The target is a cupin domain-containing protein from Pseudomonadota, possibly one domain of a longer chain: MDPLSEVLSLLSTQSSVFAGLKAGGDWAIDFPPPDGIKFNAIVEGACWLTVEGVEQPIRLETGDCFLLSRKRAFSLRSDLTLPAIRSDEIYRHAVNGIARCGTADVFFLIGGRGGIRNSVCEAG

The starting design is a 74-residue minibinder: MSKRLIAELNVKDPDTGKKVMTLILDVDLDTGEVKIIRRDKNGTSRFTVPLSEAFDYIIRMLEGTAKKLAEEEQ

Predicted complex (target, then binder):
Amino acid sequence: MDPLSEVLSLLSTQSSVFAGLKAGGDWAIDFPPPDGIKFNAIVEGACWLTVEGVEQPIRLETGDCFLLSRKRAFSLRSDLTLPAIRSDEIYRHAVNGIARCGTADVFFLIGGRGGIRNSVCEAG
Amino acid sequence: MSKRLIAELNVKDPDTGKKVMTLILDVDLDTGEVKIIRRDKNGTSRFTVPLSEAFDYIIRMLEGTAKKLAEEEQ
Repeated sequence: MDPLSEVLSLLSTQSSVFAGLKAGGDWAIDFPPPDGIKFNAIVEGACWLTVEGVEQPIRLETGDCFLLSRKRAFSLRSDLTLPAIRSDEIYRHAVNGIARCGTADVFFLIGGRGGIRNSVCEAG
Repeated sequence: MSKRLIAELNVKDPDTGKKVMTLILDVDLDTGEVKIIRRDKNGTSRFTVPLSEAFDYIIRMLEGTAKKLAEEEQ
């Protein structure tokens, strides 16, 4: 187990606001504007980030964490050409705060929110 | 041999894609303490918190950073 994954997994078990995403293959997820500012760290793999009002997509790789300075909708995708699924559809079936999307577990993101609703966990 | 886990996070502003902060997380499994080392344009800061509080502490720190970024963009 690599150090980043081990550290963040250990820390997240101590928190009630933990959210996670495991994904692989072809996947794309749309997230609504977050209620507050969220911690989102890429622990394994890579993805594309697109943000409402920002023209250029951003490549995120292992060890990257992103912050939204303003409340805006965003997406995380394996490929920019894919149709996206709403995050609430994905997180409805999360286990221990970790949602799964796509056909493999080669991408792992850990996030947290200063929010209240564990049943609607968002990685943003 | 002490049991230490060290990880590094690059915190990025999605408006520019640029890194605005580095966090180094140094977990001492023997003591249950987490050292958080923050590096940004203003310098280096160091914090030590219990393992049980570290995740929430990082979230609060990042909330503060994002608020400052939003104020600077206004």

The site combines a target helix bearing Leu4, Val7, Leu10 and Leu11 with a sheet surface around Phe39 and Leu67. The binder's first strand pairs with the target's strand at Gly63 and Cys65, while its helix lies across the hydrophobic surface. All structures and changes in binding here come from computation, not laboratory measurement.

Each variant is made from the working design, the best so far, and compared with it. Substitutions are always in the binder.

## Variant 1

Helix residue Leu51 rests against target Leu10 and Leu11. Would you expect Leu51Met to loosen the binder's hold?

Result: No, the predicted hold is about the same, and the working design stays. Methionine meets the same two leucines, so one flexible hydrophobic side chain seems to stand in for another.

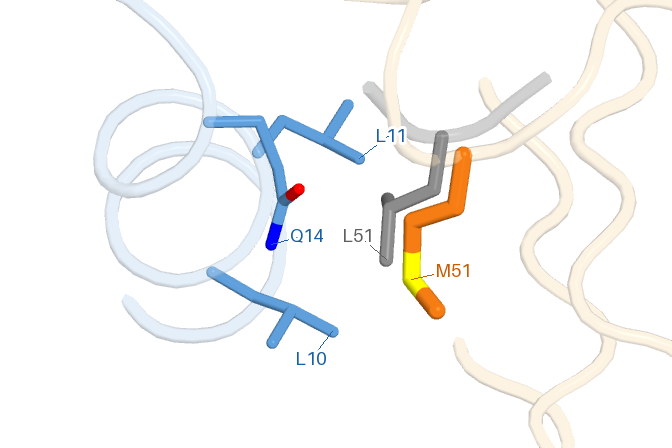
Leu51Met near target Leu10, Leu11 and Gln14, with the old side chain gray, the new one orange and target residues blue. Only one of the repeated predictions is pictured each time, with dashes for its possible hydrogen bonds; the discussion ignores those that don't recur across predictions.

## Variant 2

Loop residue Pro14 touches target Leu68, while helix residues Thr65 and Ala70 have no steady partners. Should Pro14Ala, Thr65Val and Ala70Glu go into affinity maturation?

Result: Yes, they improve predicted binding, and this becomes the working design. Ala14 keeps its contact and adds a backbone hydrogen bond to target Leu67, plausibly using the amide hydrogen that proline lacks. Val65 also meets target Leu67, and Glu70 grazes target Ser69 and Arg70. Their separate contributions are unknown.

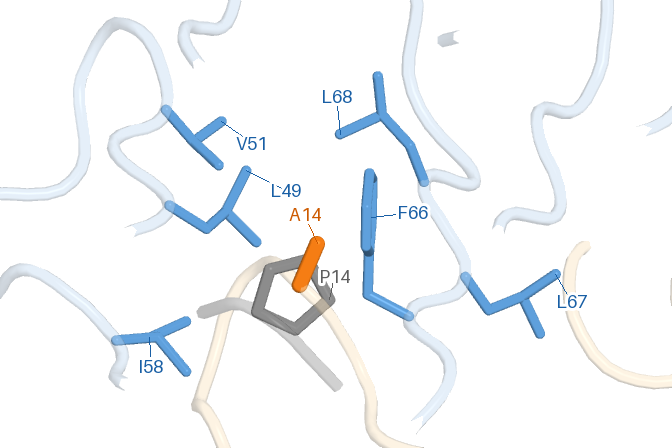
Pro14Ala near target Phe66, Leu67 and Leu68.

## Variant 3

Strand residue Leu9 contacts target Leu4 and Leu8. Asp13 brushes target Leu67, and Ser52 brushes target Gln14. Is the binder predicted to attach better after Leu9Ala, Asp13Met and Ser52Ala?

Result: No, it is modelled as attaching less well, so these are dropped. Ala9 loses target Leu8, Met13 settles against target Leu67, and Ala52 changes little. Lost hydrophobic bulk at position 9 may be the cost.

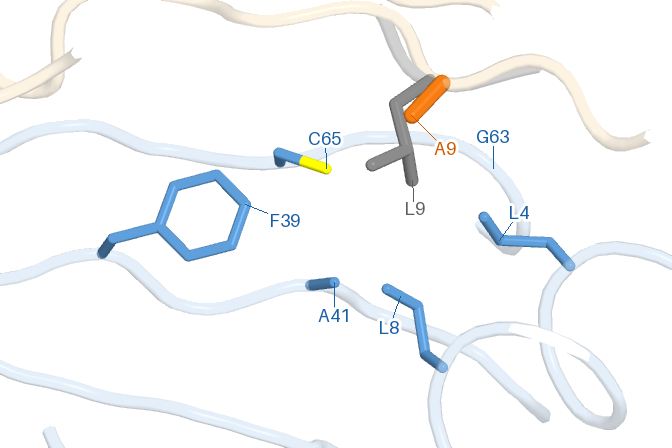
Leu9Ala near target Leu4, Leu8 and Phe39.

## Variant 4

Helix residue Phe55 covers target Leu11, Ser12, Ser15, Val17 and Ile110. Would you expect Phe55Met to loosen the hold?

Result: No, the computed hold hardly changes, and the working design keeps Phe55. Methionine retains only target Leu11 and Ser15. A new hydrogen bond from binder Glu63 to the backbone of target Gly115 might compensate.

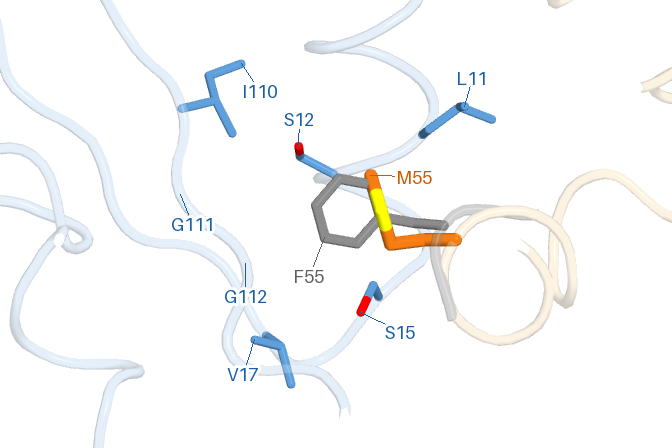
Phe55Met near target Leu11, Ser15, Val17 and Ile110.

## Variant 5

In the helix, Leu51 contacts target Leu10 and Leu11, and Leu62 contacts target Phe39. Do Leu51Asn and Leu62Arg belong in affinity maturation?

Result: No, predicted binding falls sharply, and both are discarded. Asn51 only skims target Leu11 and Gln14. Arg62 reaches target Phe39 and Ile37, hydrogen bonding to the latter's backbone. Putting polar and charged groups on hydrophobic surfaces probably outweighs that bond.

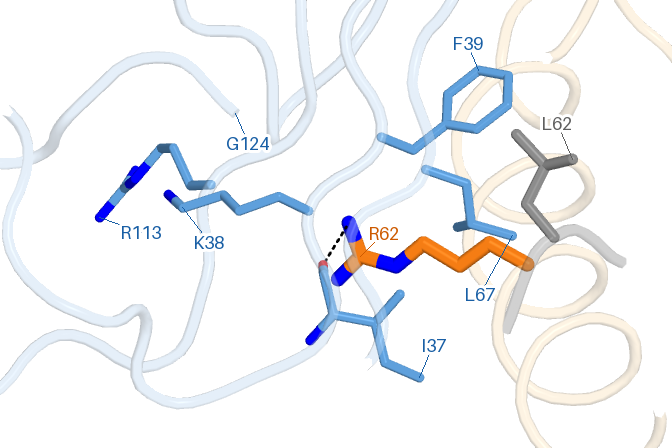
Leu62Arg near target Ile37, Phe39 and Leu67.

## Variant 6

Strand residue Lys12 forms a salt bridge with target Asp64 and backbone hydrogen bonds with target Cys65 and Leu67. Ser52 brushes target Gln14, and Leu62 contacts target Phe39. Does the modelled binder attach better after Lys12Glu, Ser52Val and Leu62Arg?

Result: No, predicted attachment is far weaker, and none is kept. The binder cannot be placed reliably, so its contacts are unknown. Glu12 would face the like charge of target Asp64, but Arg62, shared with the previous variant, is also suspect.

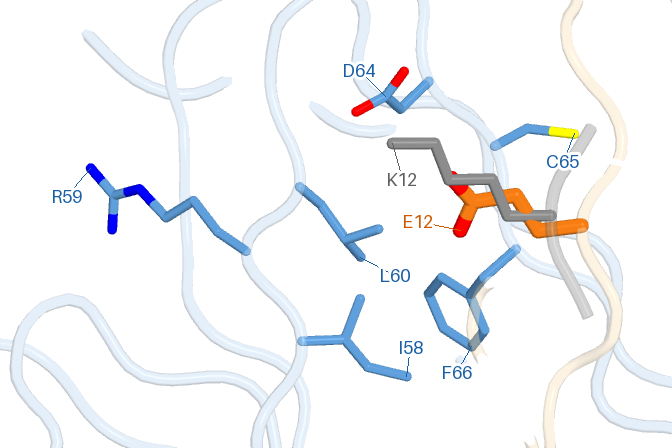
Lys12Glu near target Asp64, Cys65 and Phe66, with the variant laid onto the earlier design's pose.

## Variant 7

Leu9 contacts target Leu4 and Leu8, helix residue Ile59 contacts target Phe39 and Gly112, and terminal Gln74 grazes target Arg70. Would you expect Leu9Val, Ile59Ala and Gln74Asn to loosen the hold?

Result: No, the predicted hold is much as before, and the working design stands. Val9 and Asn74 make only glancing contacts. Ala59 keeps target Phe39, which binder Phe55 now also reaches, so losses and gains may cancel.

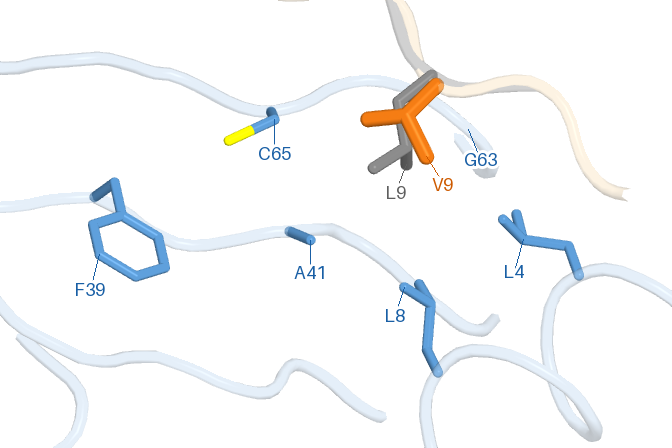
Leu9Val near target Leu4, Leu8 and Cys65.

## Variant 8

Ile59 sits against target Phe39 and Gly112, and Glu73, late in the helix, forms a salt bridge with target Arg70. Should Ile59Ala and Glu73Arg go into affinity maturation?

Result: Yes, computed binding improves, and both join the working design. Ala59 only brushes target Phe39, perhaps leaving room for binder Phe55, which again reaches that ring. Arg73 hydrogen bonds to target Ser69 but lies near the like charge of target Arg70, and binder Asp15 loses its salt bridge to target Arg72. The contacts do not fully explain the gain.

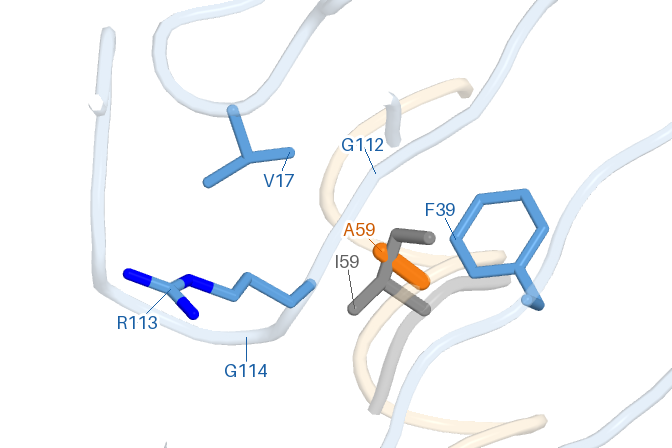
Ile59Ala near target Val17, Phe39 and Gly112.

## Variant 9

Strand residue Glu8 has only marginal contact with target Leu4 and Gly63. Is the binder predicted to attach better after Glu8Val?

Result: No, modelled attachment is about as before, so Glu8 stays. Valine is equally marginal, suggesting that this side chain contributes little to the interface.

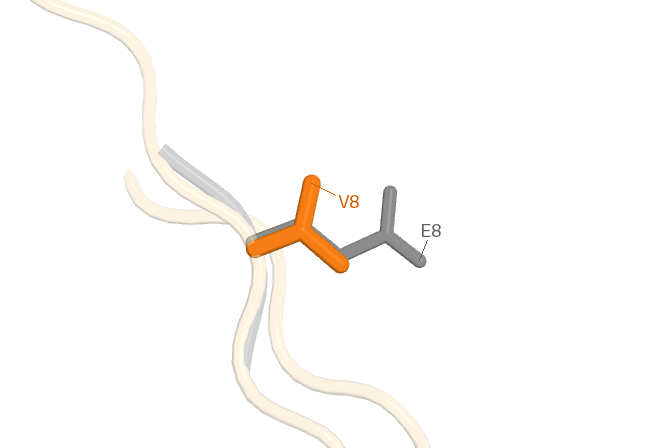
Glu8Val, with no target residue close enough to be drawn.

## Variant 10

Strand residue Leu5 contacts target Glu6 and Val7, Ile6 grazes target Pro3 and Val7, and Leu62 contacts target Phe39 and Leu67. Would you expect Leu5Gln, Ile6Leu and Leu62Phe to loosen the hold?

Result: No, the predicted hold is essentially unchanged, and none is adopted. Gln5 trades target Val7 for a hydrogen bond to target Glu6, while Leu6 stays peripheral. Phe62 keeps both partners and adds target Cys65, suggesting that this hydrophobic patch accepts a ring.

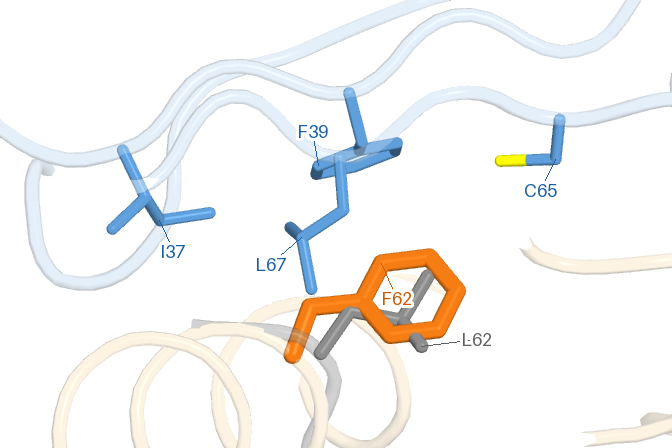
Leu62Phe near target Phe39, Cys65 and Leu67.

## Variant 11

Leu9 contacts target Leu4, Leu8 and Gly63, and Asn10 pairs with the backbone of target Gly63 and Cys65. Helix residue Ala66 skims target Ile37, Leu67 and Ser69. Should Leu9Met, Asn10Ser and Ala66Arg enter affinity maturation?

Result: They are optional, since predicted binding is about level, and the working design goes on without them. Met9 keeps only target Leu4, while Ser10 preserves the backbone pairing. Arg66 meets target Leu68 and hydrogen bonds to the backbone of target Ser69, gains possibly offset by the nearby positive charge of target Lys71.

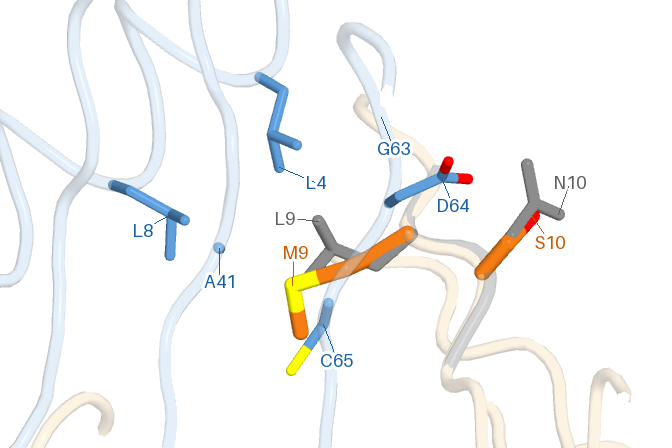
Leu9Met and Asn10Ser near target Leu4, Gly63 and Cys65.

## Variant 12

Helix residue Ala54 touches target Leu11. Does the modelled binder attach better after Ala54Leu?

Result: No, predicted attachment is similar, and Ala54 remains. Leu54 touches the same residue, but binder Leu51 loses target Leu10 and Leu11. The extra bulk seems to displace a neighbour rather than add packing.

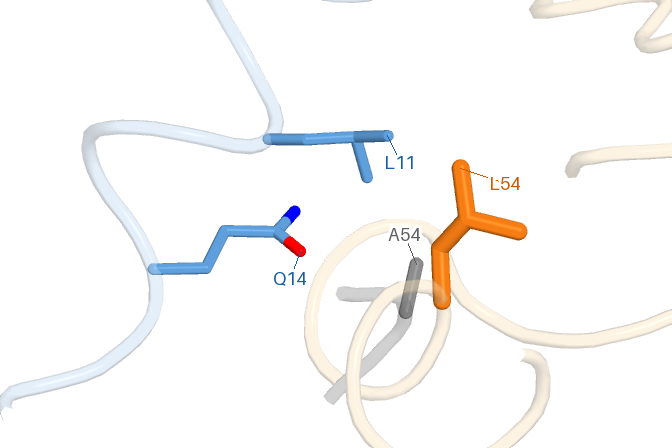
Ala54Leu near target Leu11 and Gln14.

## Variant 13

Ser2 has no steady partner, Leu9 contacts target Leu4, Leu8 and Gly63, and Leu25, on the second strand, contacts target Val7. Would you expect Ser2Pro, Leu9Phe and Leu25Phe to loosen the hold?

Result: No, the predicted hold tightens, giving a new working design. The binder shifts, with Phe9 lying against target Ala41 and Gly63, while Pro2 and Phe25 have no steady partners. Salt bridges form from binder Lys3 to target Glu6 and from binder Asp15 to target Arg72. The ring may suit the space over those small target residues, though the gain belongs to the whole set.

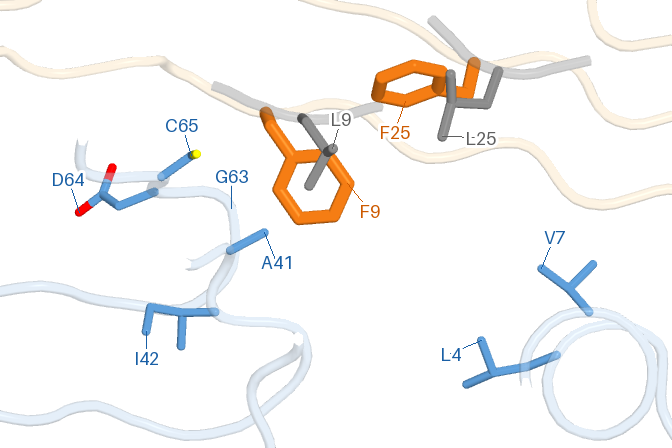
Leu9Phe and Leu25Phe near target Val7, Ala41 and Gly63.

## Variant 14

Met1 has no steady partner, and Asn10 pairs with the backbone of target Gly63 and Cys65. Phe55 now spans target Leu11, Ser15, Val17, Phe18, Phe39, Gly111 and Gly112. Should Met1Leu, Asn10Ser and Phe55Met go into affinity maturation?

Result: No, they weaken predicted binding and are left out. Leu1 stays free and Ser10 keeps the pairing, but Met55 holds only target Leu11 and Ser15. Phe55Met alone was neutral earlier, so the ring may matter more now that it fits more extensively.

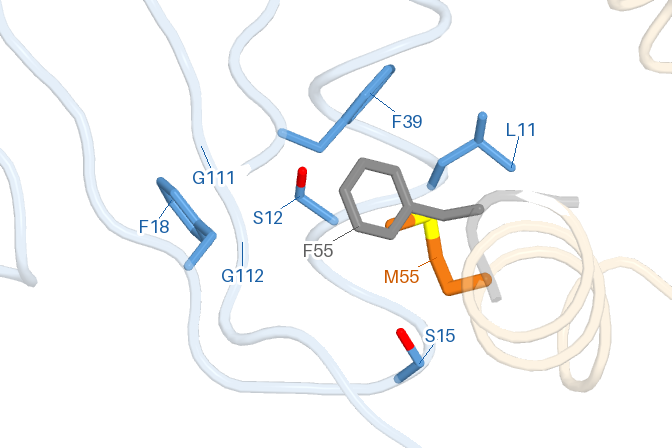
Phe55Met near target Leu11, Phe18 and Phe39.

## Variant 15

Ala14 touches target Leu68 and bonds to the backbone of target Leu67. Loop residue Leu29 contacts target Pro3 and Glu6, and Phe55 occupies the pocket around target Leu11, Phe18 and Phe39. Is attachment predicted to improve after Ala14Val, Leu29Asp and Phe55Tyr?

Result: No, computed attachment is much poorer, and all are set aside. Val14 loses the backbone bond and meets target Leu49, Val51 and Phe66 instead. Asp29 merely grazes target Leu10. Tyr55 hydrogen bonds to the backbone of target Gly111 and Gly112 but loses target Leu11, Phe18 and Phe39. Any of these losses could contribute.

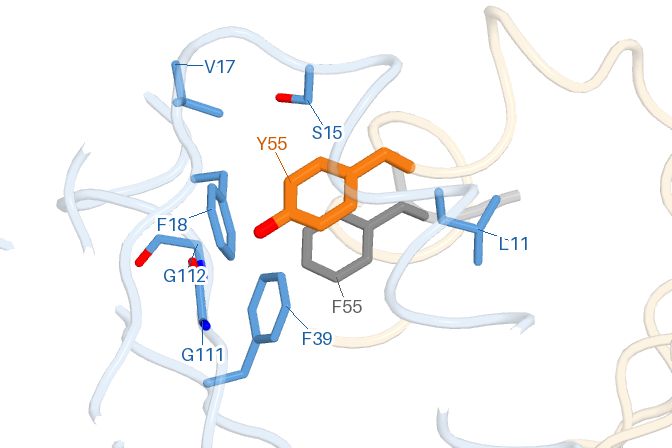
Phe55Tyr near target Phe39, Gly111 and Gly112.

## Variant 16

Lys3 forms a salt bridge with target Glu6, Leu5 contacts target Pro3, Leu4 and Val7, and Glu8 grazes target Gly63. Would you expect Lys3Trp, Leu5Ile and Glu8Thr to loosen the hold?

Result: Yes, the predicted hold loosens, so the working design stays. Trp3 finds no steady partner, Ile5 loses target Pro3, and Thr8 remains marginal. Binder Leu29 and Leu51 also lose contacts, suggesting a poorer grip along the target helix.

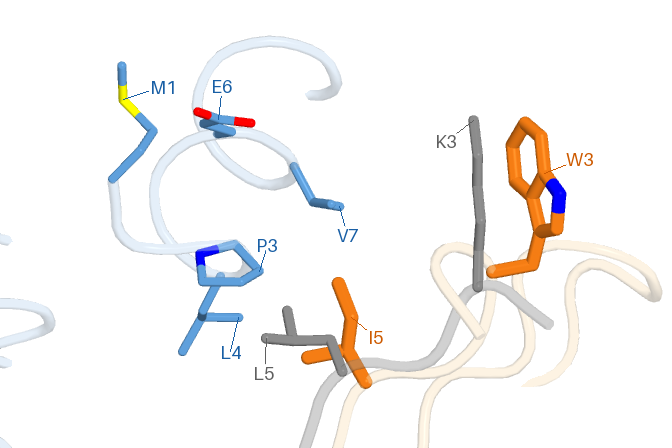
Leu5Ile and Lys3Trp near target Pro3, Glu6 and Val7.

## Variant 17

Loop residue Asp15 forms a salt bridge with target Arg72. Does Asp15Leu belong in affinity maturation?

Result: Yes, it boosts predicted binding and enters the working design. Leu15 lies against target Arg70, while binder Ala14 gains target Phe66 and binder Glu70 gains target Ser69. Arginine's hydrocarbon stem can support nonpolar packing, which may be worth more here than a salt bridge competing with water.

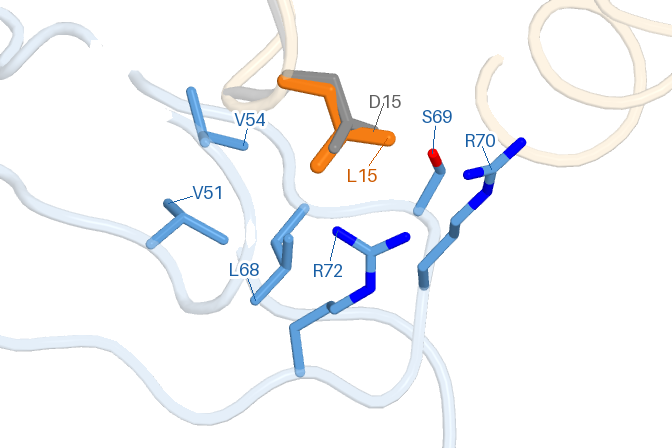
Asp15Leu near target Leu68, Arg70 and Arg72.

## Variant 18

Glu8 grazes target Gly63, and helix residue Glu63 contacts target Ile37. Glu70 hydrogen bonds to target Ser69 and forms a salt bridge with target Arg70. Does the modelled binder attach better after Glu8Gln, Glu63Asp and Glu70Lys?

Result: No, it is predicted to attach less well, and these are dropped. Gln8 stays marginal, and the shorter Asp63 only skims target Ile37 and Gly114. Lys70 bonds to the backbone of target Ser69 but forfeits the salt bridge, a likely part of the loss.

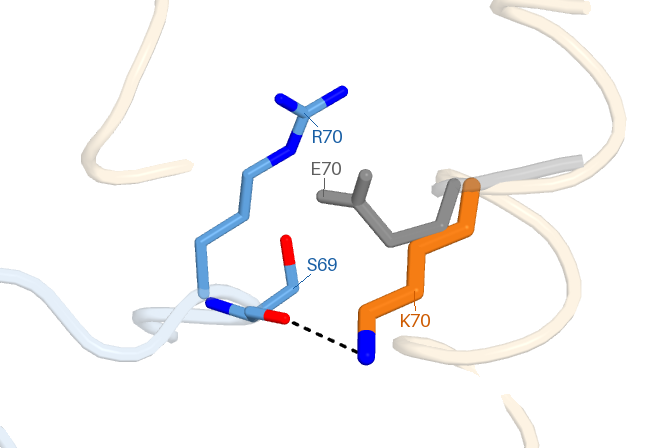
Glu70Lys near target Ser69 and Arg70.

## The final design

Variant 17 is the best overall, with a confidently modelled interface and far better predicted binding than the start. It carries Ser2Pro, Leu9Phe, Pro14Ala, Asp15Leu, Leu25Phe, Ile59Ala, Thr65Val, Ala70Glu and Glu73Arg.

Its sequence is: MPKRLIAEFNVKDALTGKKVMTLIFDVDLDTGEVKIIRRDKNGTSRFTVPLSEAFDYIARMLEGVAKKLEEERQ

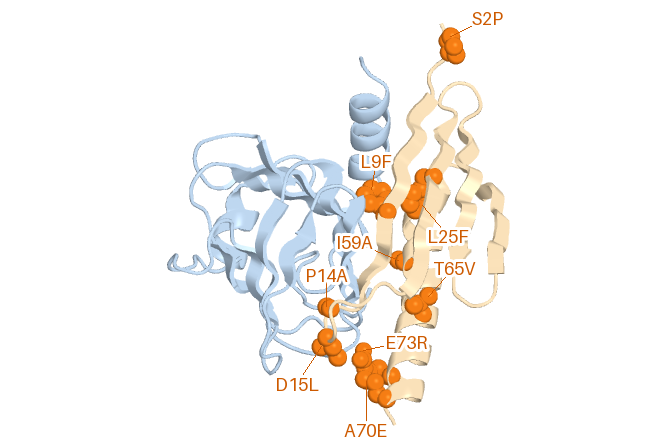
The final complex, with the target pale blue, the binder pale orange and side chains that differ from the start as orange spheres.

## What the target wants

The predictions favor a binder strand whose positions 10, 12 and 14 pair with the target backbone at Gly63, Cys65 and Leu67. Position 14 seems best small and able to donate a hydrogen bond, with phenylalanine at 9 over target Ala41 and leucine at 15 against target Arg70.

On the binder helix, they favor hydrophobic side chains at 51, 62 and 65, with phenylalanine at 55 beside a small residue at 59, covering target Leu10, Leu11, Phe39 and Leu67. The favored charge pairs join binder Lys3, Lys12 and Glu70 to target Glu6, Asp64 and Arg70, respectively.

The predictions argue against polar or charged groups at binder positions 29, 51, 55 and 62, alanine at 9, and charge reversal at 12 or 70. These warnings come from combined substitutions, so each is tentative. Of the substitutions made alone, only Asp15Leu improves predicted binding.